# Designing a minibinder against AbiGI

How does a small helical protein hold a surface that is both oily and charged? The site on AbiGI, an abortive infection protein from Bacillota, mixes hydrophobic side chains with acidic and basic loops. Covering the former releases water, while burying a charge is costly unless it finds a partner.

Target sequence: MNQNYKILEKMIESGDGSLSKKDAIANGVPPASFARYVSSNRLVRIRRGVYAKDGAVDDLFQLQRRYQRIVYSGITALYLLRLTDRIPDSIEFTIPKECRVRKESIGCNAICHIENNEELFHLGNVSTGTMFGNNVTCYSKEKMVVEMIRKRDDYDSELFLKAVKTFLNGKDKDMDFLFQYARMRKVEEKVYRILEAMDYED

Starting 74-residue binder: GRLKLDKRMLRQSKRDEKAHEKDLPEIKQEVEDARRNGSSELPLDQQDYANEYSNYQKNLSWIAFAKEEIKKLQ

This is the structural model for those sequences.
Amino acid sequence: MNQNYKILEKMIESGDGSLSKKDAIANGVPPASFARYVSSNRLVRIRRGVYAKDGAVDDLFQLQRRYQRIVYSGITALYLLRLTDRIPDSIEFTIPKECRVRKESIGCNAICHIENNEELFHLGNVSTGTMFGNNVTCYSKEKMVVEMIRKRDDYDSELFLKAVKTFLNGKDKDMDFLFQYARMRKVEEKVYRILEAMDYED
Amino acid sequence: GRLKLDKRMLRQSKRDEKAHEKDLPEIKQEVEDARRNGSSELPLDQQDYANEYSNYQKNLSWIAFAKEEIKKLQ
Repeated sequence: MNQNYKILEKMIESGDGSLSKKDAIANGVPPASFARYVSSNRLVRIRRGVYAKDGAVDDLFQLQRRYQRIVYSGITALYLLRLTDRIPDSIEFTIPKECRVRKESIGCNAICHIENNEELFHLGNVSTGTMFGNNVTCYSKEKMVVEMIRKRDDYDSELFLKAVKTFLNGKDKDMDFLFQYARMRKVEEKVYRILEAMDYED
Repeated sequence: GRLKLDKRMLRQSKRDEKAHEKDLPEIKQEVEDARRNGSSELPLDQQDYANEYSNYQKNLSWIAFAKEEIKKLQ
């Protein structure tokens, strides 16, 4: 095994099972060696510049294939969006009013929410990669920030603070959408107050 | 209050703008390399470029909006 491959193997082993091209280059692996490693090991691209081994079982992907109208929300969305390191012990999702999901057919704890407003159900959904390299639909990071603030008591302080601070330090935030959604949910002033307090405590 | 948050978000958005300006040509080059080489990743590279371009445009729009909001608060 050549030196470049040894570096890449250690990065996969010590991480979450994925491999970042940017991190590999920063550790001295040439781009051509990275590309050959990805191809030789049949890694799949789960995000731009991030690769993982093909997942044998991907519960989030399989469930959304079965129930195409679910949208991941709550802690499941936070995890998918990399806003928390806390591994969920449940699958949390939202469905529209007319949709039915049989929770007993899901092999783990399921938390099902119903959104009665069709416009709000379709607003702010994004496609994101699971840890197994498949794409699923979940709430956007901006929608989740507003939801966490709106339903503040549903999230313990450690989870809430980590997620909001991670969001505030992140790249490519759509602040126009965030405040538009907050206005639609009638929590715009509460969102301003909380986000300002987080910044002030730097 | 709001002025401090708006100013922080504007600073971050300006850093993001510079990052997009640096990254867009690199991603475009990846698309052209994939096309030249017949790479199976071409559709994914094209989507990456489209996504980066969309984020860049939204970022410019937010910068303009944030500057106007800060001006109103002064």

Every structure and outcome here is computed, and none is measured. Each round edits the binder's best version so far, called the parent.

## Round 1. Arg8 to Lys

Problem: Arg8, in the binder's first helix, has no lasting target contact. Is Lys predicted to outperform it?

Solution: No, it is predicted to underperform, so the parent stays. The variant cannot be placed reliably, and the contacts offer no explanation.

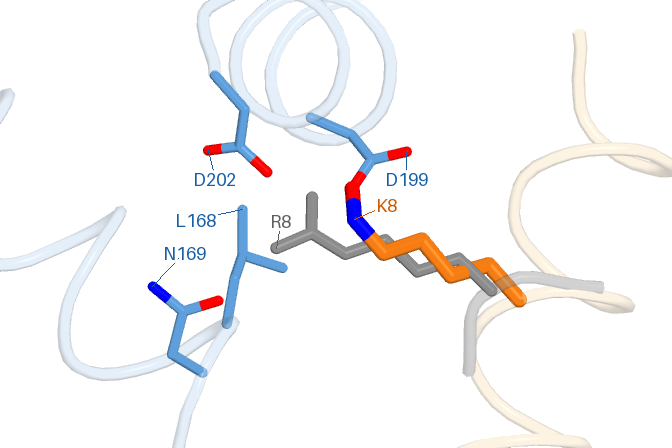
Arg8 to Lys near target Leu168, Asn169 and Asp199, with the old side chain gray, the new orange and target residues blue. Each close-up shows one of several predicted models, with close polar atoms joined by dashes; a bond that most other predictions lack is treated as absent in the text.

## Round 2. Arg8 to Ile, Glu41 to Lys

Problem: Arg8 is unpartnered, while second-helix Glu41 forms a salt bridge with target Arg45 and a hydrogen bond with target Tyr51. Which way does predicted binding move with Ile8 and Lys41?

Solution: Sharply downward, and the parent stays. The pose is uncertain. Charge reversal beside target Arg45 may contribute, but this round cannot separate the edits.

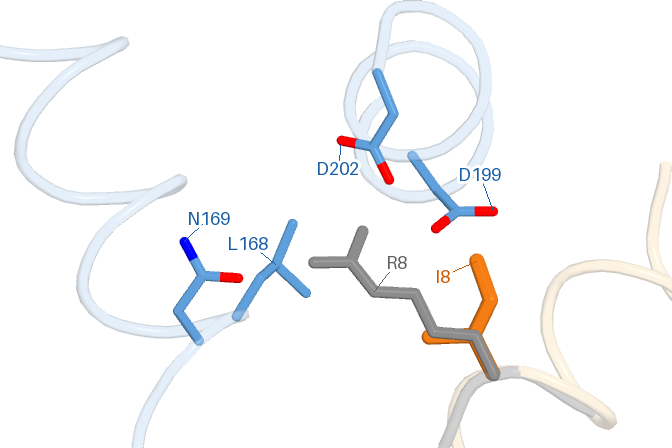
Arg8 to Ile, laid onto the parent's pose, near target Leu168, Asn169 and Asp199.

## Round 3. Ile27 to Leu, Asp45 to Leu

Problem: First-helix Ile27 rests against target Arg48, and second-helix Asp45 pairs with target Arg45. Do leucines at both positions improve predicted binding?

Solution: No, it is on a par, and the parent stays. Leu27 preserves its contact, while Leu45 finds none. Binder Glu41 also loses its bridge to target Arg45, but binder Glu52 gains one to target Arg48, perhaps compensating.

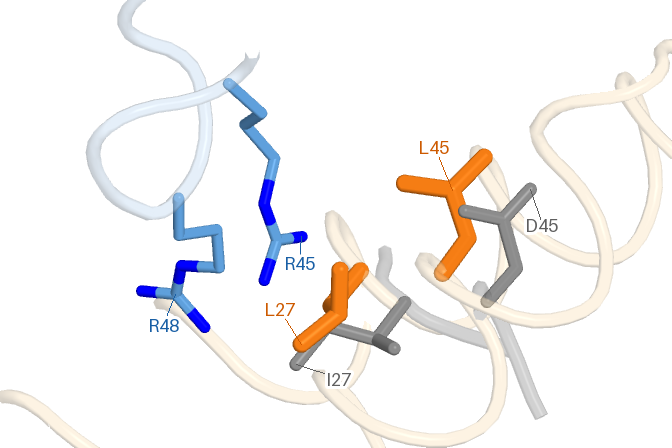
Ile27 to Leu and Asp45 to Leu beside target Arg45 and Arg48.

## Round 4. Glu41 to Lys

Problem: Glu41, the partner of target Arg45 and Tyr51, now becomes Lys alone. Keep or toss?

Solution: Toss; predicted binding worsens. No dependable pose emerges, but replacing attraction to the target's arginine with repulsion is a plausible cause.

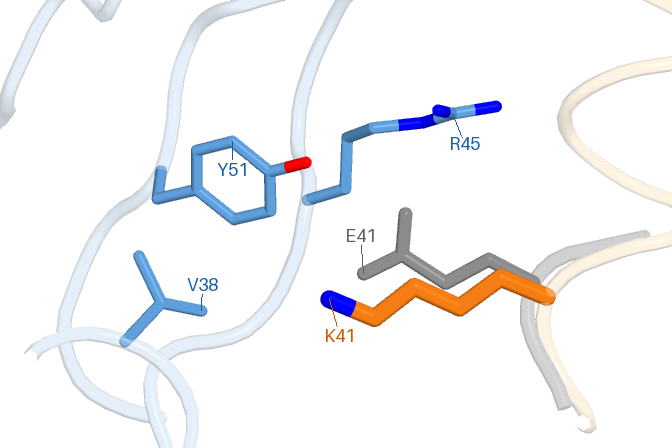
Glu41 to Lys, laid onto the parent's pose, near target Arg45 and Tyr51.

## Round 5. Asp16 to Tyr

Problem: First-helix Asp16 touches target Lys171 and hydrogen-bonds to the backbone of target Asp172, despite their like charges. What is the impact of Tyr?

Solution: Predicted binding strength falls steeply, the pose becomes doubtful, and the parent stays. The carboxylate's fit to this loop may outweigh the repulsion.

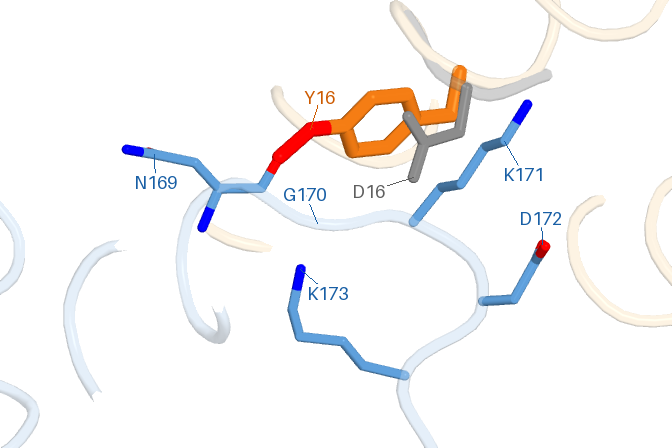
Asp16 to Tyr beside the target stretch from Asn169 to Lys173.

## Round 6. Asp16 to Asn, Leu44 to Val

Problem: Asp16 holds that same loop, while second-helix Leu44 lies against target Arg45 and makes a backbone hydrogen bond to it. Is predicted binding worse or better with Asn16 and Val44?

Solution: Much worse, so the parent stays. With paired edits and no trustworthy pose, we cannot yet assign the loss.

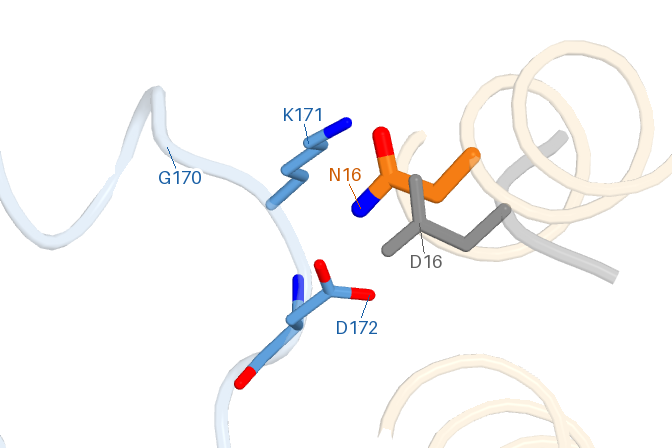
Asp16 to Asn beside target Gly170, Lys171 and Asp172.

## Round 7. Ile27 to Val, Glu30 to Ala

Problem: Ile27 leans on target Arg48, which first-helix Glu30 only grazes. Is the Val27, Ala30 variant expected to outperform the parent?

Solution: No, it is expected to underperform and is dropped. Its placement is uncertain. Lost surface or lost negative charge near the arginine could be responsible.

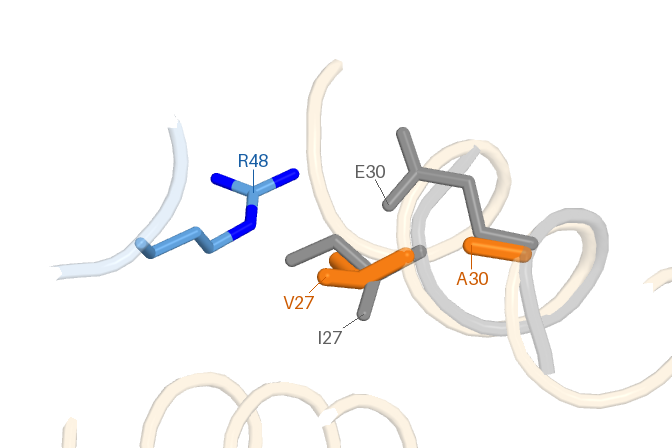
Ile27 to Val and Glu30 to Ala, laid onto the parent's pose, near target Arg48.

## Round 8. Leu44 to Val

Problem: Leu44, which lies against target Arg45, now becomes Val alone. Which way does computed binding move?

Solution: It stays flat, and the parent stays. Val44 still touches target Arg45, though without the backbone hydrogen bond. This points to Asn16 as the likely culprit in round 6. Since Asn is about the size of Asp, the charge probably matters there.

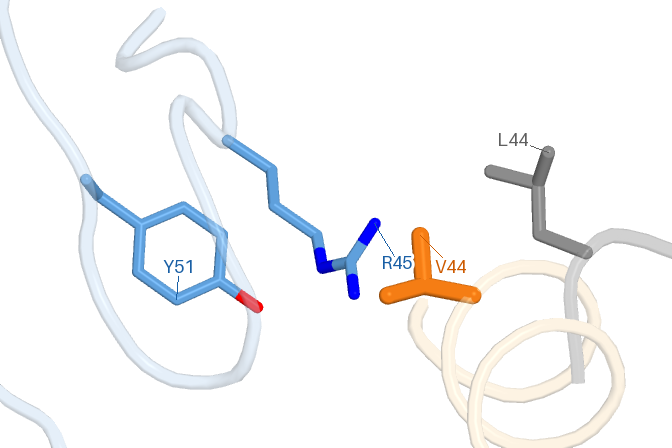
Leu44 to Val near target Arg45 and Tyr51.

## Round 9. Met9 to Trp

Problem: First-helix Met9 nestles against target Lys173 and Met175. Does Trp improve predicted binding?

Solution: Yes, greatly, and this becomes the parent. Trp9 hydrogen-bonds to the backbone of target Lys173 and covers Asp174, Met175 and Asp176. Binder Arg8 now engages the target too. A broad ring carrying a hydrogen-bond donor probably suits this partly oily, partly polar patch.

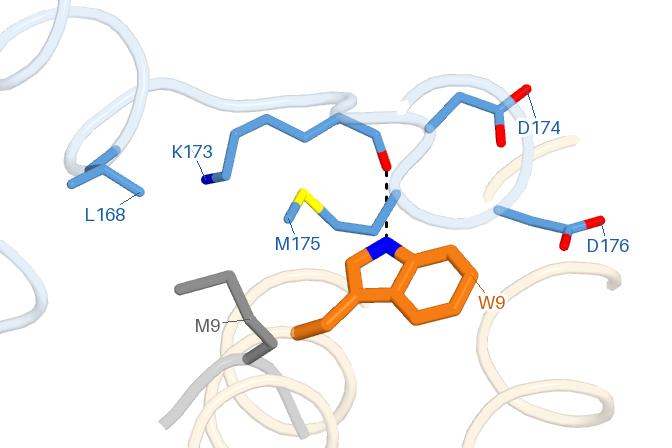
Met9 to Trp beside target Lys173, Asp174, Met175 and Asp176.

## Round 10. Arg8 to Tyr

Problem: Arg8 now hydrogen-bonds to target Leu168 and Asn169 and forms salt bridges with target Asp199 and Glu201. Should we keep or toss Tyr?

Solution: Either; predicted binding is about unchanged, so the parent stays. The binder shifts, setting Tyr8 against target Met175, Phe179, Tyr192 and Leu195. Hydrophobic burial may repay the lost salt bridges.

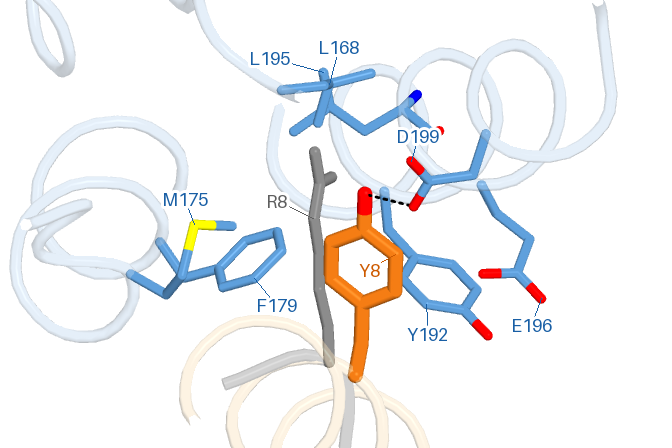
Arg8 to Tyr, with the parent laid onto the new pose, near target Met175, Phe179, Tyr192 and Leu195.

## Round 11. Asp6 to Tyr, Asp45 to Gln

Problem: First-helix Asp6 has no stable target contact, and binder Asp45 currently pairs with target Arg48. What is the impact of Tyr6 with Gln45?

Solution: Predicted binding strength increases, and both edits pass into the new parent. Tyr6 hydrogen-bonds to target Tyr192, while Gln45 merely brushes target Arg45. The new bond may help, but neither edit is tested alone.

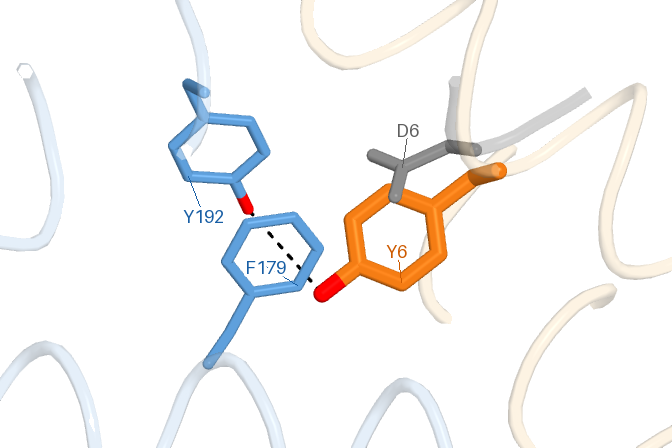
Asp6 to Tyr beside target Phe179 and Tyr192.

## Round 12. Leu44 to Tyr, Phe65 to Pro

Problem: In the second helix, Leu44 meets target Arg45 and Phe65 meets target Asp176. Is predicted binding worse or better with Tyr44 and Pro65?

Solution: Far worse, and the parent stays. Tyr44 scarcely reaches its arginine, and Pro65 loses contact. Proline lacks the backbone NH that a helix uses, making it a suspect, though either edit could contribute.

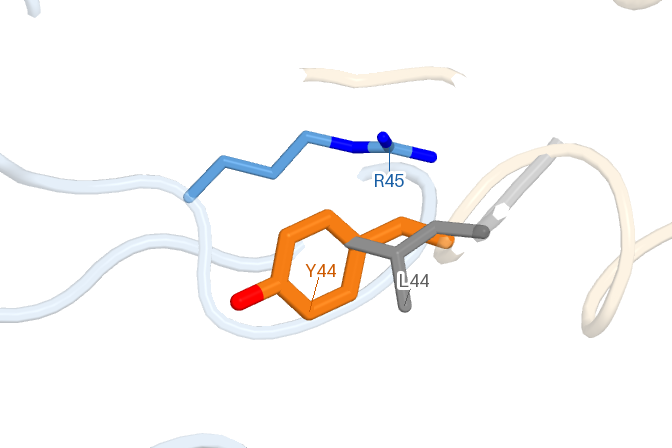
Leu44 to Tyr near target Arg45.

## Round 13. Gly1 to Asn, Arg8 to Lys

Problem: Terminal Gly1 makes a backbone hydrogen bond to target Glu196, and Arg8 reaches target Leu168, Asn169, Asp199 and Glu201. Is the Asn1, Lys8 variant predicted to outperform the parent?

Solution: No, they are predicted to perform alike, so the parent stays. Lys8 retains only target Asp199, while Asn1 adds a backbone hydrogen bond to target Tyr192. The effects may cancel, and the changed background may explain the contrast with round 1.

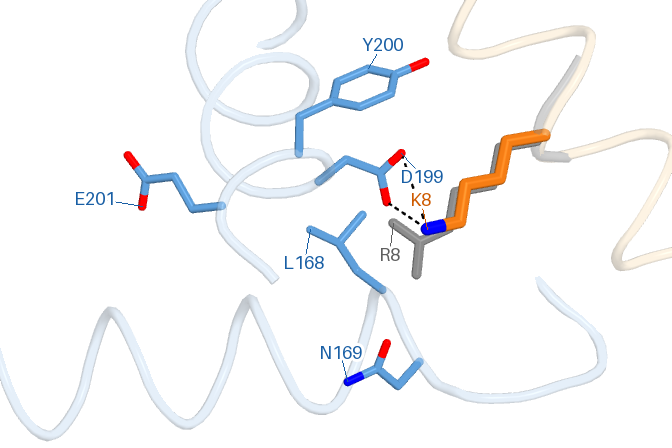
Arg8 to Lys near target Leu168, Asn169, Asp199 and Glu201.

## Round 14. Trp9 to Tyr

Problem: Trp9 spans target Asp174 to Asp176 and bonds to the backbone of target Lys173. Which way does predicted binding move with Tyr?

Solution: Upward, giving a new parent. Tyr9 lies against target Lys173 and Met175 and hydrogen-bonds to both backbones. Its hydroxyl can donate and accept, whereas the Trp ring NH only donates and Met offers little, which may explain their order.

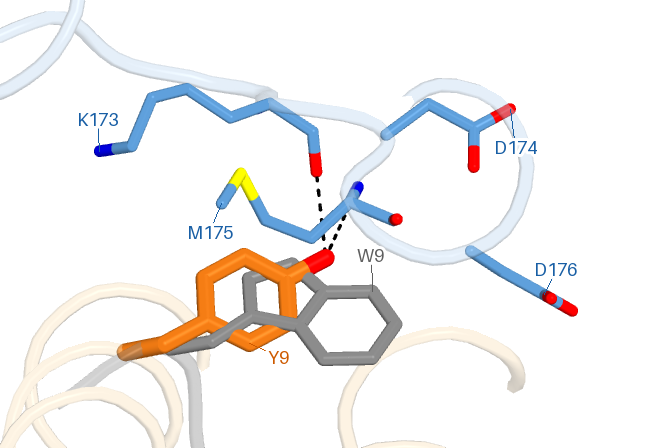
Trp9 to Tyr beside target Lys173, Asp174, Met175 and Asp176.

## Round 15. Arg8 to Trp

Problem: Arg8 forms salt bridges with target Asp199 and Glu201 and bonds to the backbone of target Tyr200. Does Trp improve predicted binding?

Solution: No, it declines, and the parent stays. The binder shifts as Trp8 settles among target Leu168, Met175, Phe179, Tyr192 and Leu195, and binder Arg2 loses its hold on target Glu189, Tyr192 and Glu196. As with Tyr8, burial seems to come at the expense of existing contacts, here without repaying them.

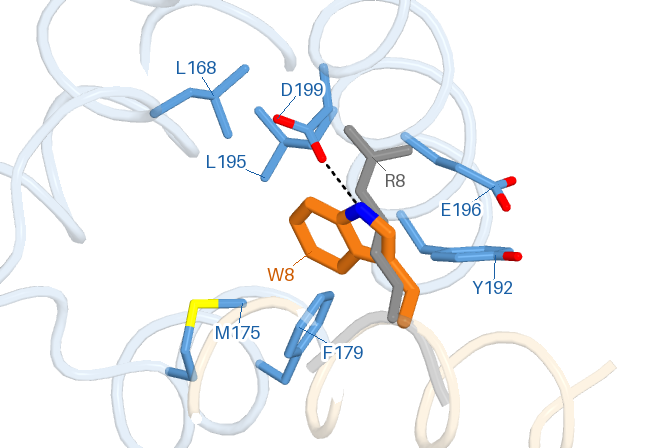
Arg8 to Trp, with the parent laid onto the new pose, near target Leu168, Met175, Phe179, Tyr192 and Leu195.

## What does this target want?

The best design comes from round 14 and carries Asp6 to Tyr, Met9 to Tyr and Asp45 to Gln. It is predicted to bind far better than the start, with a confidently modelled interface.

Final binder: GRLKLYKRYLRQSKRDEKAHEKDLPEIKQEVEDARRNGSSELPLQQQDYANEYSNYQKNLSWIAFAKEEIKKLQ

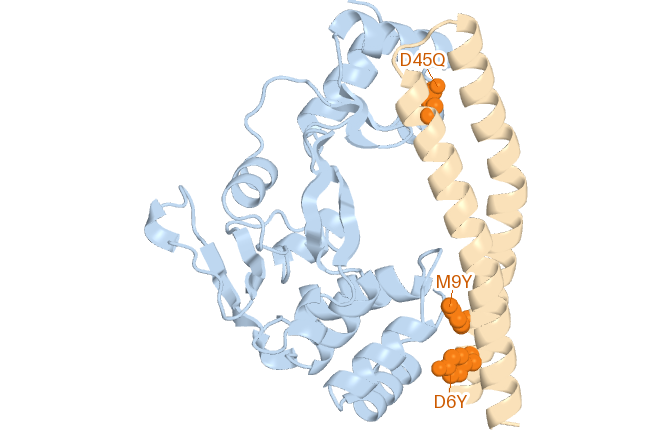
The final complex, with the target pale blue, the binder pale orange and side chains that differ from the start as orange spheres.

The predictions favor an aromatic, hydrogen-bonding side chain at binder position 9, with Tyr the best tried. Binder Leu5 and Tyr6 cover the hydrophobic patch around target Phe179, Tyr192 and Leu195, while binder Arg2 and Arg8 meet the neighboring acids. Binder Asp16, flanked by polar Gln12 and His20, holds the loop around target Asp172, and binder Trp62 and Phe65 add aromatic contact nearby. Target Arg45 and Arg48 are met by binder Glu30 and Asp48, with aliphatic support from positions 27 and 44.

The predictions argue against Lys at binder position 41, Trp at 8 and replacing Asp16. With less certainty, since the edits came in pairs, they also disfavor trimming positions 27 and 30 or putting proline in the second helix.